User: The target is the SIS domain of the bifunctional phosphoglucose/phosphomannose isomerase from Aquifex aeolicus.

Target sequence: IAKDLTPYKGIVFCGMGGSGIIGSFASKWLEHRSFNKPTFVVKDYTLPPFVDRDYLVFCISYSGNTEETLSNFEEAIGRGIKPLCITSNGKLMERAKEEGCEIYEVPKGFQPRYSLGFMLSKVLNLLGVDKDEL

Starting antibody Fv, numbered sequentially along each chain: VH: QVQLVQSGAEVKKPGASVKVSCKAFGYDFIYHAIHWVRQAPGQGLEWVGWILGMTGNTNYAQKFQGRVTMTRDTSISTAYMELSRLRSDDTAVYYCARLRDGTGAFGIWGQGTMVTVSS VL: DIQMTQSPSSVSASVGDRVTIACRASESIRIFLNWYQQRPGKAPQLLIYAASNLASGVPSRFSGSGSGTDFTLTINSLQPEDFATYYCQQYNSEPWTFGGGTKLEIK

Co-folded model of the target and the binder:
Amino acid sequence: IAKDLTPYKGIVFCGMGGSGIIGSFASKWLEHRSFNKPTFVVKDYTLPPFVDRDYLVFCISYSGNTEETLSNFEEAIGRGIKPLCITSNGKLMERAKEEGCEIYEVPKGFQPRYSLGFMLSKVLNLLGVDKDEL
Amino acid sequence: QVQLVQSGAEVKKPGASVKVSCKAFGYDFIYHAIHWVRQAPGQGLEWVGWILGMTGNTNYAQKFQGRVTMTRDTSISTAYMELSRLRSDDTAVYYCARLRDGTGAFGIWGQGTMVTVSS
Amino acid sequence: DIQMTQSPSSVSASVGDRVTIACRASESIRIFLNWYQQRPGKAPQLLIYAASNLASGVPSRFSGSGSGTDFTLTINSLQPEDFATYYCQQYNSEPWTFGGGTKLEIK
Repeated sequence: IAKDLTPYKGIVFCGMGGSGIIGSFASKWLEHRSFNKPTFVVKDYTLPPFVDRDYLVFCISYSGNTEETLSNFEEAIGRGIKPLCITSNGKLMERAKEEGCEIYEVPKGFQPRYSLGFMLSKVLNLLGVDKDEL
Repeated sequence: QVQLVQSGAEVKKPGASVKVSCKAFGYDFIYHAIHWVRQAPGQGLEWVGWILGMTGNTNYAQKFQGRVTMTRDTSISTAYMELSRLRSDDTAVYYCARLRDGTGAFGIWGQGTMVTVSS
Repeated sequence: DIQMTQSPSSVSASVGDRVTIACRASESIRIFLNWYQQRPGKAPQLLIYAASNLASGVPSRFSGSGSGTDFTLTINSLQPEDFATYYCQQYNSEPWTFGGGTKLEIK
């Protein structure tokens, strides 16, 4: 079921490597569909200062141990934001459970292309993109 | 048990600096921000800013930008707030606080440190 | 900055009374409002988070409601330990800001 995006000023995707590609793809897809709220992809240790509870924040890390993504997660938590987490394991999973964040678990042991596809598909579905549109 | 223990009261003259410490117990310090909140005598609460244990990244309320410096030492699970160029209206109790997991709210507070600025 | 306005600034009440305290935000903060109780000489203590969720260990006589800009804290059947100052606080956006406080006194 897609998230209601109405209350948000924008969307922030936090992720590195393959997980960062998911954020970049989602951002490009929304832009292509003339989505009229800004999107940001964060590939750094610092969550931009303007990000507050008016932003929908994704933290995407297959392993759950990507340091940059964990830093973004903890900064968000410290600002009172509960990020949506897409992960298979690791410290991100543990901390997200402790904080009561929404977790979209990627099953362990899948081949890499299945894991990437799962994470991308979940992100797009949460943003209201029908699988048939892909 | 999760607990924050602060350094003792300070008396300072105008123009000086003060550095308050906040030692954390009972949790993994690097996975949480420490916030600082102050309260002038007989007045309300004022948010100063936060520091993230993991990175030392900070964010300060604009009112304090340029006068406050927050630091931490992860080896002893301790956060610090230094306020410079003190003036009499900086007289307050300074609290460190942490969010209670899952709430977005200050559920864990230090006992407070009274800082008195007087000639 | 989001300004938080509490009313009344003080209220006198007796043990057993029901008290409501209002908090208004200068712009919508949706549900991202917390309530704290502070006794003299003590750190604040969390009562309510996210407008209506009772914090662990807080008696059920406390309740919170509201969304958007208008919020209330209700204390049913006041007890002697409830005479304190109450603060609302928004965490929708930084800087996080507190209401001016409501002092609840025994009369």

Model: All the structures and binding outcomes discussed here are computed predictions, not measurements.

User: What happens in the first trial, with heavy H32D, heavy D101Q and light R30Q?

Model: The combination is strongly disfavored by the calculation. In the parent sequence, light Arg30 forms a salt bridge with target Asp54, hydrogen-bonds to the backbone of target Arg53 and rests on target Pro7. Heavy His32 and Asp101 both lie near target Glu99. The mutant has no reliable pose. Losing the salt bridge may matter, but the three mutations cannot be separated.

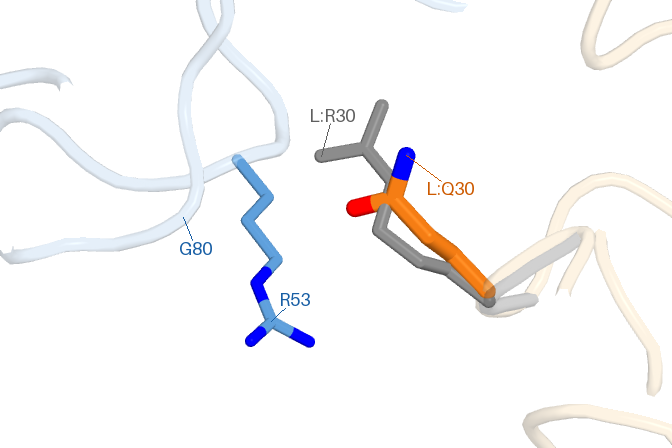
Light R30Q with target Arg53 and Gly80, the old binder overlaid on the new pose (old side chain gray, new one orange, target residues blue). These views use one predicted model apiece and draw its polar contacts as dashes; only those that persist from model to model count as bonds in the text.

User: What about heavy N57V with light F32Q and N92H?

Model: This variant underperforms badly in silico. Heavy Asn57 normally hydrogen-bonds to target Thr46 and Glu75, which a valine side chain cannot do. Target Arg53 lies against light Phe32 and shares a backbone hydrogen bond with light Asn92. No dependable complex emerges, and the cause could lie in either chain.

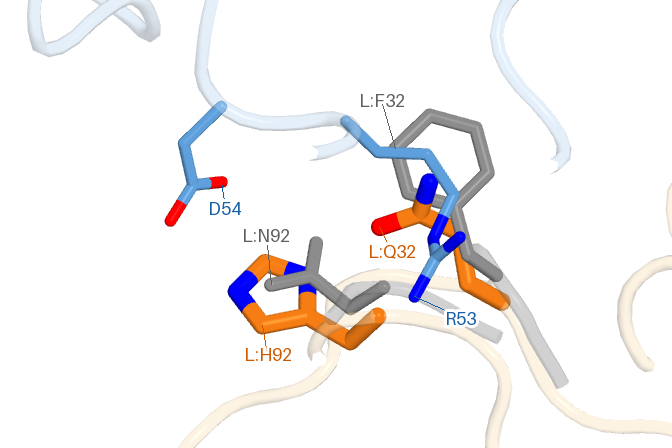
Light N92H and F32Q with target Arg53 and Asp54.

User: And heavy Y31D with light E94Y and W96Q?

Model: The modelled interface deteriorates sharply. The mutations remove the ring of heavy Tyr31 from target Glu74, Lys91 and Arg95, and that of light Trp96 from target Arg79, which light Glu94 only grazes. Lost aromatic packing is a plausible cause, though the new placement is too uncertain to interpret.

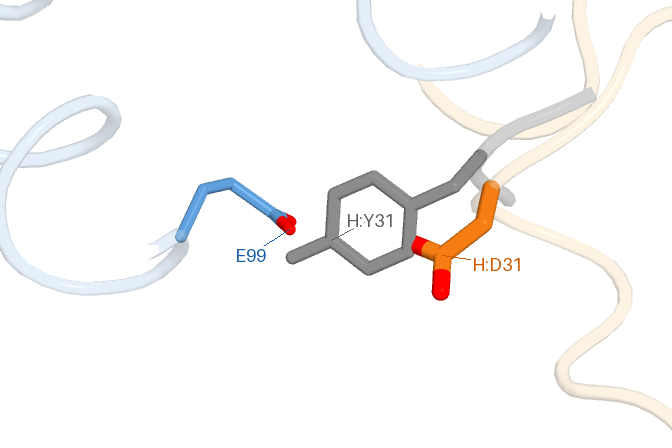
Heavy Y31D with target Glu99, the old binder overlaid on the new pose.

User: How does heavy L52Y do alone?

Model: It is computed to be highly unfavorable. Heavy Leu52, in CDR-H2, sits against Glu74 on a target helix. With tyrosine the antibody finds no convincing pose, which suggests that this spot suits a compact aliphatic side chain better than a long, polar-tipped ring.

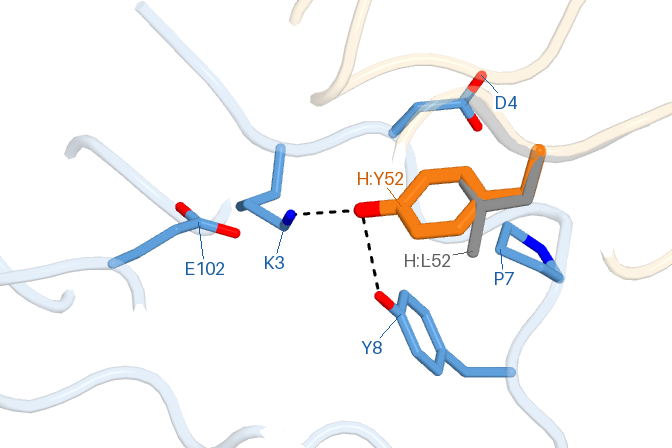
Heavy L52Y with target Lys3, Asp4, Pro7, Tyr8 and Glu102, the old binder overlaid on the new pose.

User: What if heavy L52Q comes with heavy H32S and light N92K?

Model: The calculation heavily disfavors that set. It replaces heavy Leu52 against target Glu74, the marginal contact made by heavy His32, and light Asn92 beside target Arg53. The new contacts cannot be trusted. A need for leucine at heavy position 52 would fit, but this trial does not isolate it.

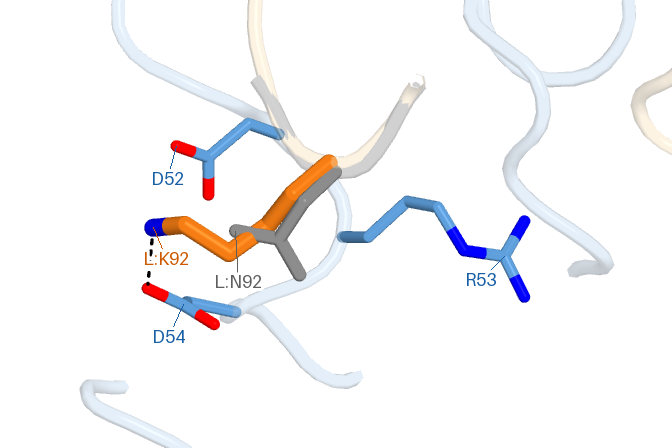
Light N92K with target Asp52, Arg53 and Asp54.

User: What does light W96L do?

Model: It underperforms the parent sequence by a wide margin in silico. Light Trp96, in CDR-L3, lies against target Arg79, and the leucine variant cannot be placed with confidence. Hydrophobicity alone seems insufficient here: a broad aromatic face is a good partner for arginine, and leucine lacks one.

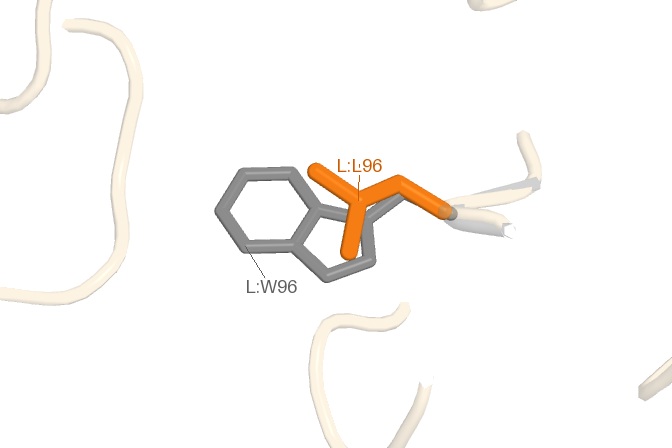
Light W96L, the old binder overlaid on the new pose.

User: How about heavy T55S, heavy F106L and light E94L?

Model: The modelled interface deteriorates. Heavy Ser55 settles against target Tyr45 and light Leu94 against target Arg79, where the old residues made only glancing contact. Heavy position 106 has no steady contact either way. Heavy Trp50 and Met54 also gain packing, but heavy Tyr31 loses its hold on target Glu74 and Arg95, including a backbone hydrogen bond. That loss may outweigh the gains.

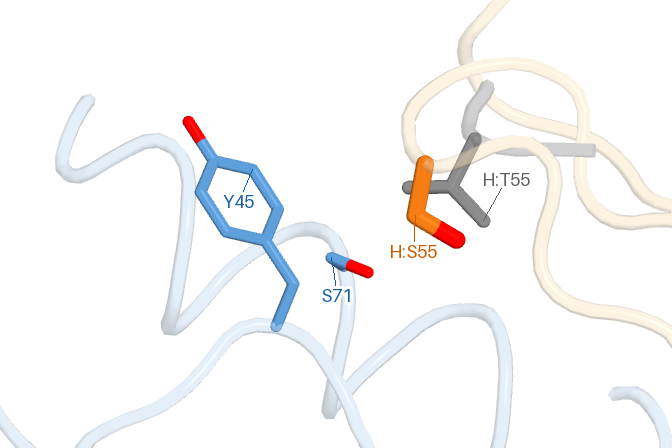
Heavy T55S with target Tyr45 and Ser71.

User: What comes of heavy N57E, heavy L99S and light S93N?

Model: Together they are computed to be very unfavorable. In the parent sequence, heavy Asn57 bonds to target Thr46 and Glu75, heavy Leu99 covers target Gly78, and light Ser93 touches target Asp52. An acid beside target Glu75 and less cover over the glycine could both hurt, but there is no credible new pose to check.

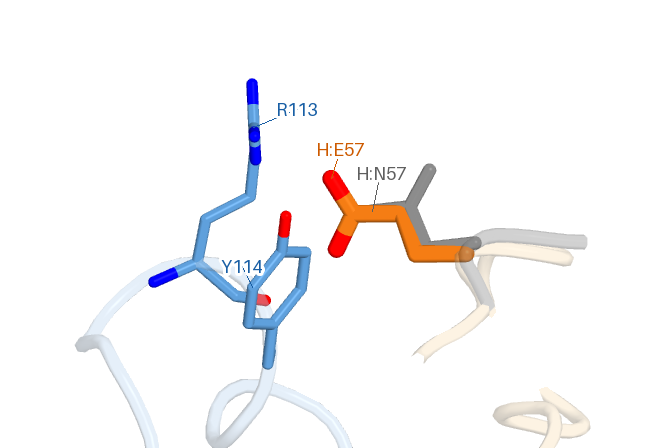
Heavy N57E with target Arg113 and Tyr114, the old binder overlaid on the new pose.

User: And heavy D101N by itself?

Model: This mutation is favored by the calculation and joins the parent sequence. Heavy Asp101, in CDR-H3, presses on target Glu99, bringing its negative charge close to both that residue and target Glu98. Asparagine keeps the packing with nearly the same shape and no charge, so relief of repulsion is the likely benefit.

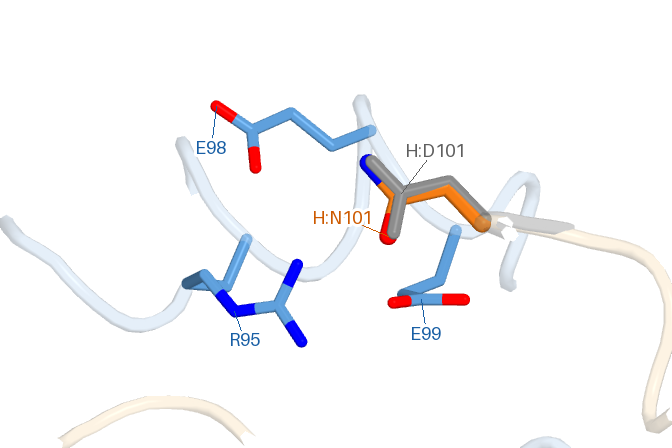
Heavy D101N with target Arg95, Glu98 and Glu99.

User: On that background, what does heavy Y31E do?

Model: It underperforms severely in silico. Heavy Tyr31, in CDR-H1, packs against target Glu74, Lys91 and Arg95. Glutamate might seem a match for the basic residues, yet it yields no reliable pose. As the earlier set containing aspartate also suggests, the site appears to need the ring's surface more than a negative charge.

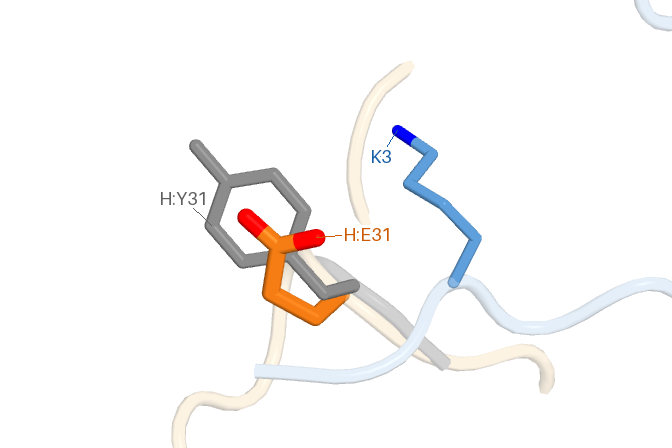
Heavy Y31E with target Lys3, the old binder overlaid on the new pose.

User: What about heavy N57Y, heavy R100A and light F32W?

Model: The modelled interface improves, and all three are carried forward. Heavy Tyr57 trades hydrogen bonds to target Thr46 and Glu75 for packing on target Tyr45 and Thr46. Light Trp32 rests on target Arg53 as phenylalanine did, and heavy position 100 has no steady contact before or after. Elsewhere, light Ser93 gains a hydrogen bond to target Asp52, and the charge of light Arg30 no longer crowds target Arg53. No single mutation can take the credit.

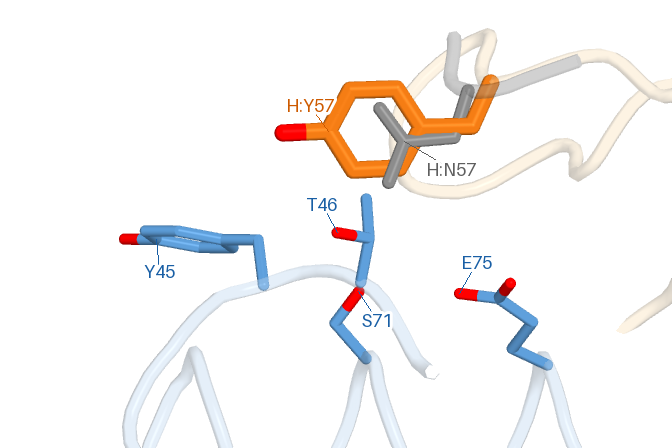
Heavy N57Y with target Tyr45, Thr46, Ser71 and Glu75.

User: How do heavy A33V, light W32F and light A55L fare?

Model: They slightly outperform the parent sequence in silico and are kept. Heavy Val33 packs onto target Gly78, which alanine scarcely reached. Glycine leaves room on a helix surface, so filling it may help, though valine is not tested alone. Light Phe32 still meets target Arg53, and light position 55 stays out of steady contact. Heavy Leu52 gains target Ser71 and loses target Glu75, while light Ser93 gives up its new hydrogen bond.

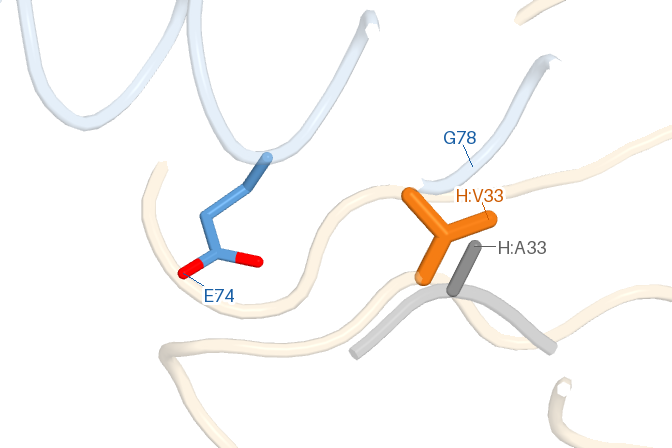
Heavy A33V with target Glu74 and Gly78.

User: What happens with heavy M54N plus light F32W and N92W?

Model: The calculation strongly disfavors them. In the parent sequence, heavy Met54 covers target Leu70 and Ser71, while light Asn92 only brushes target Asp52, Arg53 and Asp54. The mutant has no trustworthy pose. Light Trp32 was accommodated against target Arg53 earlier, so suspicion falls more on the lost methionine or the bulk at light position 92.

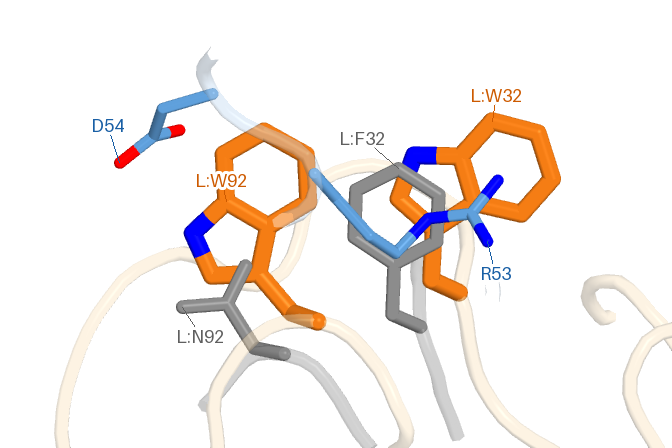
Light N92W and F32W with target Arg53 and Asp54.

User: And heavy H35P?

Model: The modelled interface deteriorates drastically. Heavy His35 hydrogen-bonds to the backbone of target Gly78. Proline cannot supply that bond and may also distort the antibody's own strand. Either effect could explain why no well-defined complex is predicted.

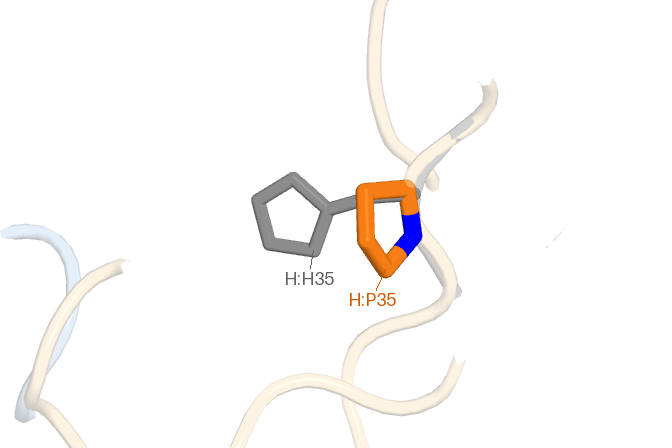
Heavy H35P, the old binder overlaid on the new pose.

User: What is the effect of heavy N101R?

Model: It is computed to be unfavorable. Heavy Arg101 gains a salt bridge with target Glu98, but gives up asparagine's packing on target Glu99 and approaches the positive charge of target Arg95. Light Asn92 and Glu94 gain contacts, while heavy Leu52 leaves target Ser71. The mixed charges of this patch may cancel the value of the salt bridge.

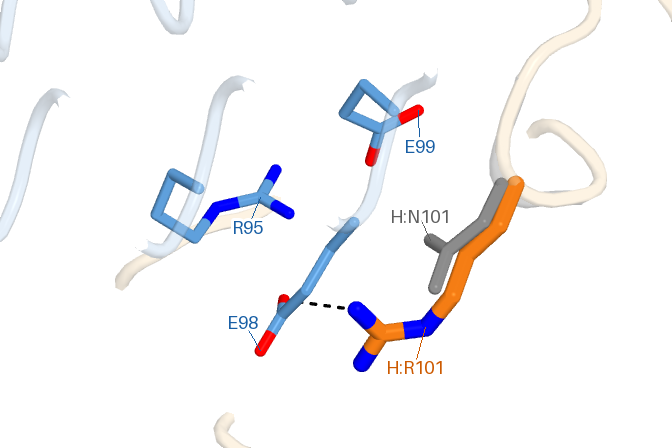
Heavy N101R with target Arg95, Glu98 and Glu99.

User: What about the reversion heavy Y57N?

Model: The calculation favors it slightly, and it enters the parent sequence. Heavy Tyr57 by now packs only on target Thr46, whereas asparagine restores hydrogen bonds to target Thr46 and Glu75. Light Trp96 also gains contact with target Gly78. A small amide seems to suit this polar spot, so the earlier gain that included tyrosine may have come from the accompanying mutations.

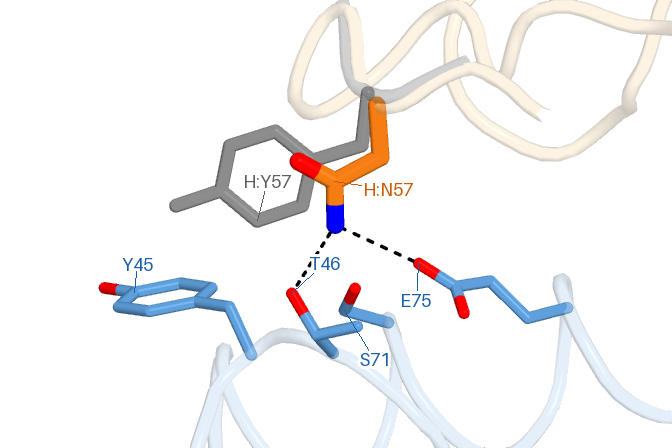
Heavy Y57N with target Tyr45, Thr46, Ser71 and Glu75.

User: How does heavy H32E compare?

Model: It performs about the same in silico and is not kept. Heavy His32 only skims target Glu74, Arg95 and Glu99. Glutamate forms a salt bridge with the arginine but sits near both acids, so attraction and repulsion plausibly balance. Light Trp96 also loses its contact with target Gly78.

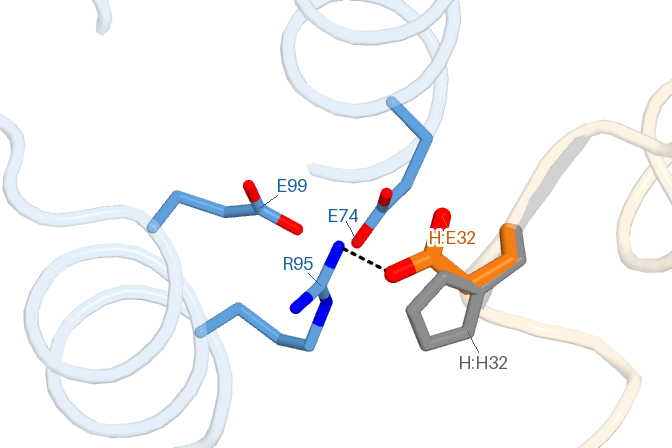
Heavy H32E with target Glu74, Arg95 and Glu99.

User: What does heavy N101R do now that heavy Asn57 is back?

Model: This time it is computed to be roughly neutral, and heavy Asn101 stays. Arginine again pairs with target Glu98 near target Arg95, but now packs on Glu98 and keeps the packing on target Glu99, while light Trp96 slips off target Gly78. The retained packing may explain the milder result. In neither background does arginine beat the neutral amide.

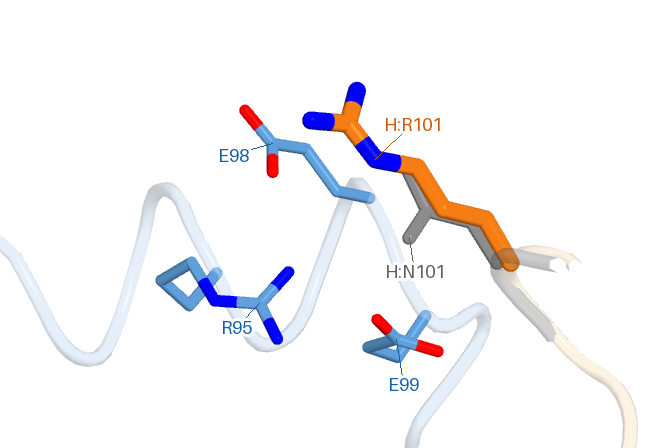
Heavy N101R with target Arg95, Glu98 and Glu99.

User: And heavy V33A with light L55A and E94L?

Model: That variant falls far short of the parent sequence in silico. Heavy Ala33 loses valine's packing on target Gly78. Light Leu94 has no steady contact where glutamate grazed target Arg79, and light position 55 still has none. Despite some new contacts elsewhere, the hydrogen bonds from heavy His35 to target Gly78 and from heavy Asn57 to target Glu75 disappear. Poorer seating on this helix is a reasonable inference, but no one mutation can be blamed.

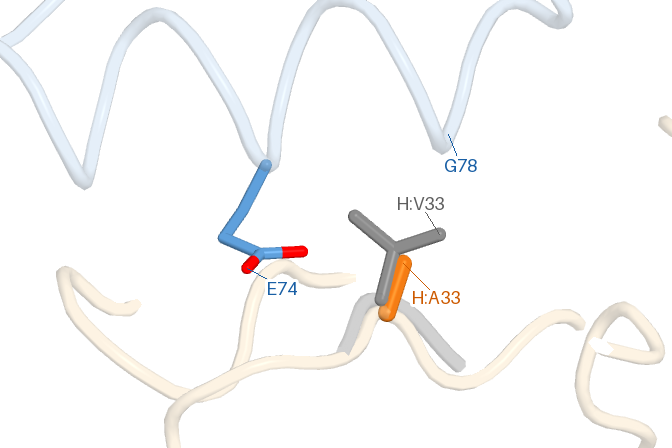
Heavy V33A with target Glu74 and Gly78.

User: Which design is best overall?

Model: It is the parent sequence left by the heavy Y57N trial, which far outperforms the start in silico and has a confidently predicted interface. It carries heavy A33V, R100A and D101N, plus light A55L.

Its sequence is: VH: QVQLVQSGAEVKKPGASVKVSCKAFGYDFIYHVIHWVRQAPGQGLEWVGWILGMTGNTNYAQKFQGRVTMTRDTSISTAYMELSRLRSDDTAVYYCARLANGTGAFGIWGQGTMVTVSS VL: DIQMTQSPSSVSASVGDRVTIACRASESIRIFLNWYQQRPGKAPQLLIYAASNLLSGVPSRFSGSGSGTDFTLTINSLQPEDFATYYCQQYNSEPWTFGGGTKLEIK

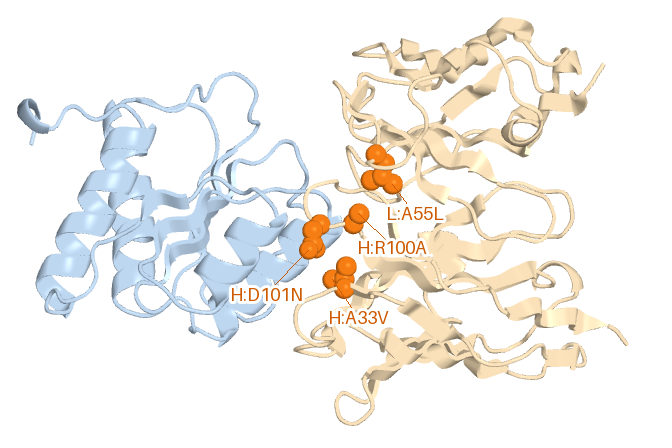
The whole final complex, with the target pale blue, the binder pale orange and the side chains that differ from the start as orange spheres.

User: What does this target want from a binder?

Model: The predictions favor close coverage of the target helix that runs through Leu70 to Arg79. Heavy Val33 and Leu99 supply aliphatic packing over target Gly78, and heavy His35 bonds to its backbone. Heavy Leu52 and Met54 cover target Leu70, Ser71 and Glu74. At heavy position 57, an amide bonding to target Thr46 and Glu75 is slightly preferred to tyrosine.

They also favor aromatic rings against the target's basic residues: heavy Tyr31 on Lys91 and Arg95, light Trp96 on Arg79, and light Phe32 and Tyr91 on Arg53. Beside target Glu98 and Glu99, neutral asparagine at heavy position 101 gives the clearest isolated gain. Heavy Ala100 and light Leu55 are never tested alone, and their contacts explain no benefit.

The predictions argue against an acid at heavy position 31 or 101, tyrosine at heavy 52, proline at heavy 35 and leucine at light 96. Added salt bridges to target Arg95 or Glu98 bring no computed gain, probably because each new charge also lands near one of its own sign.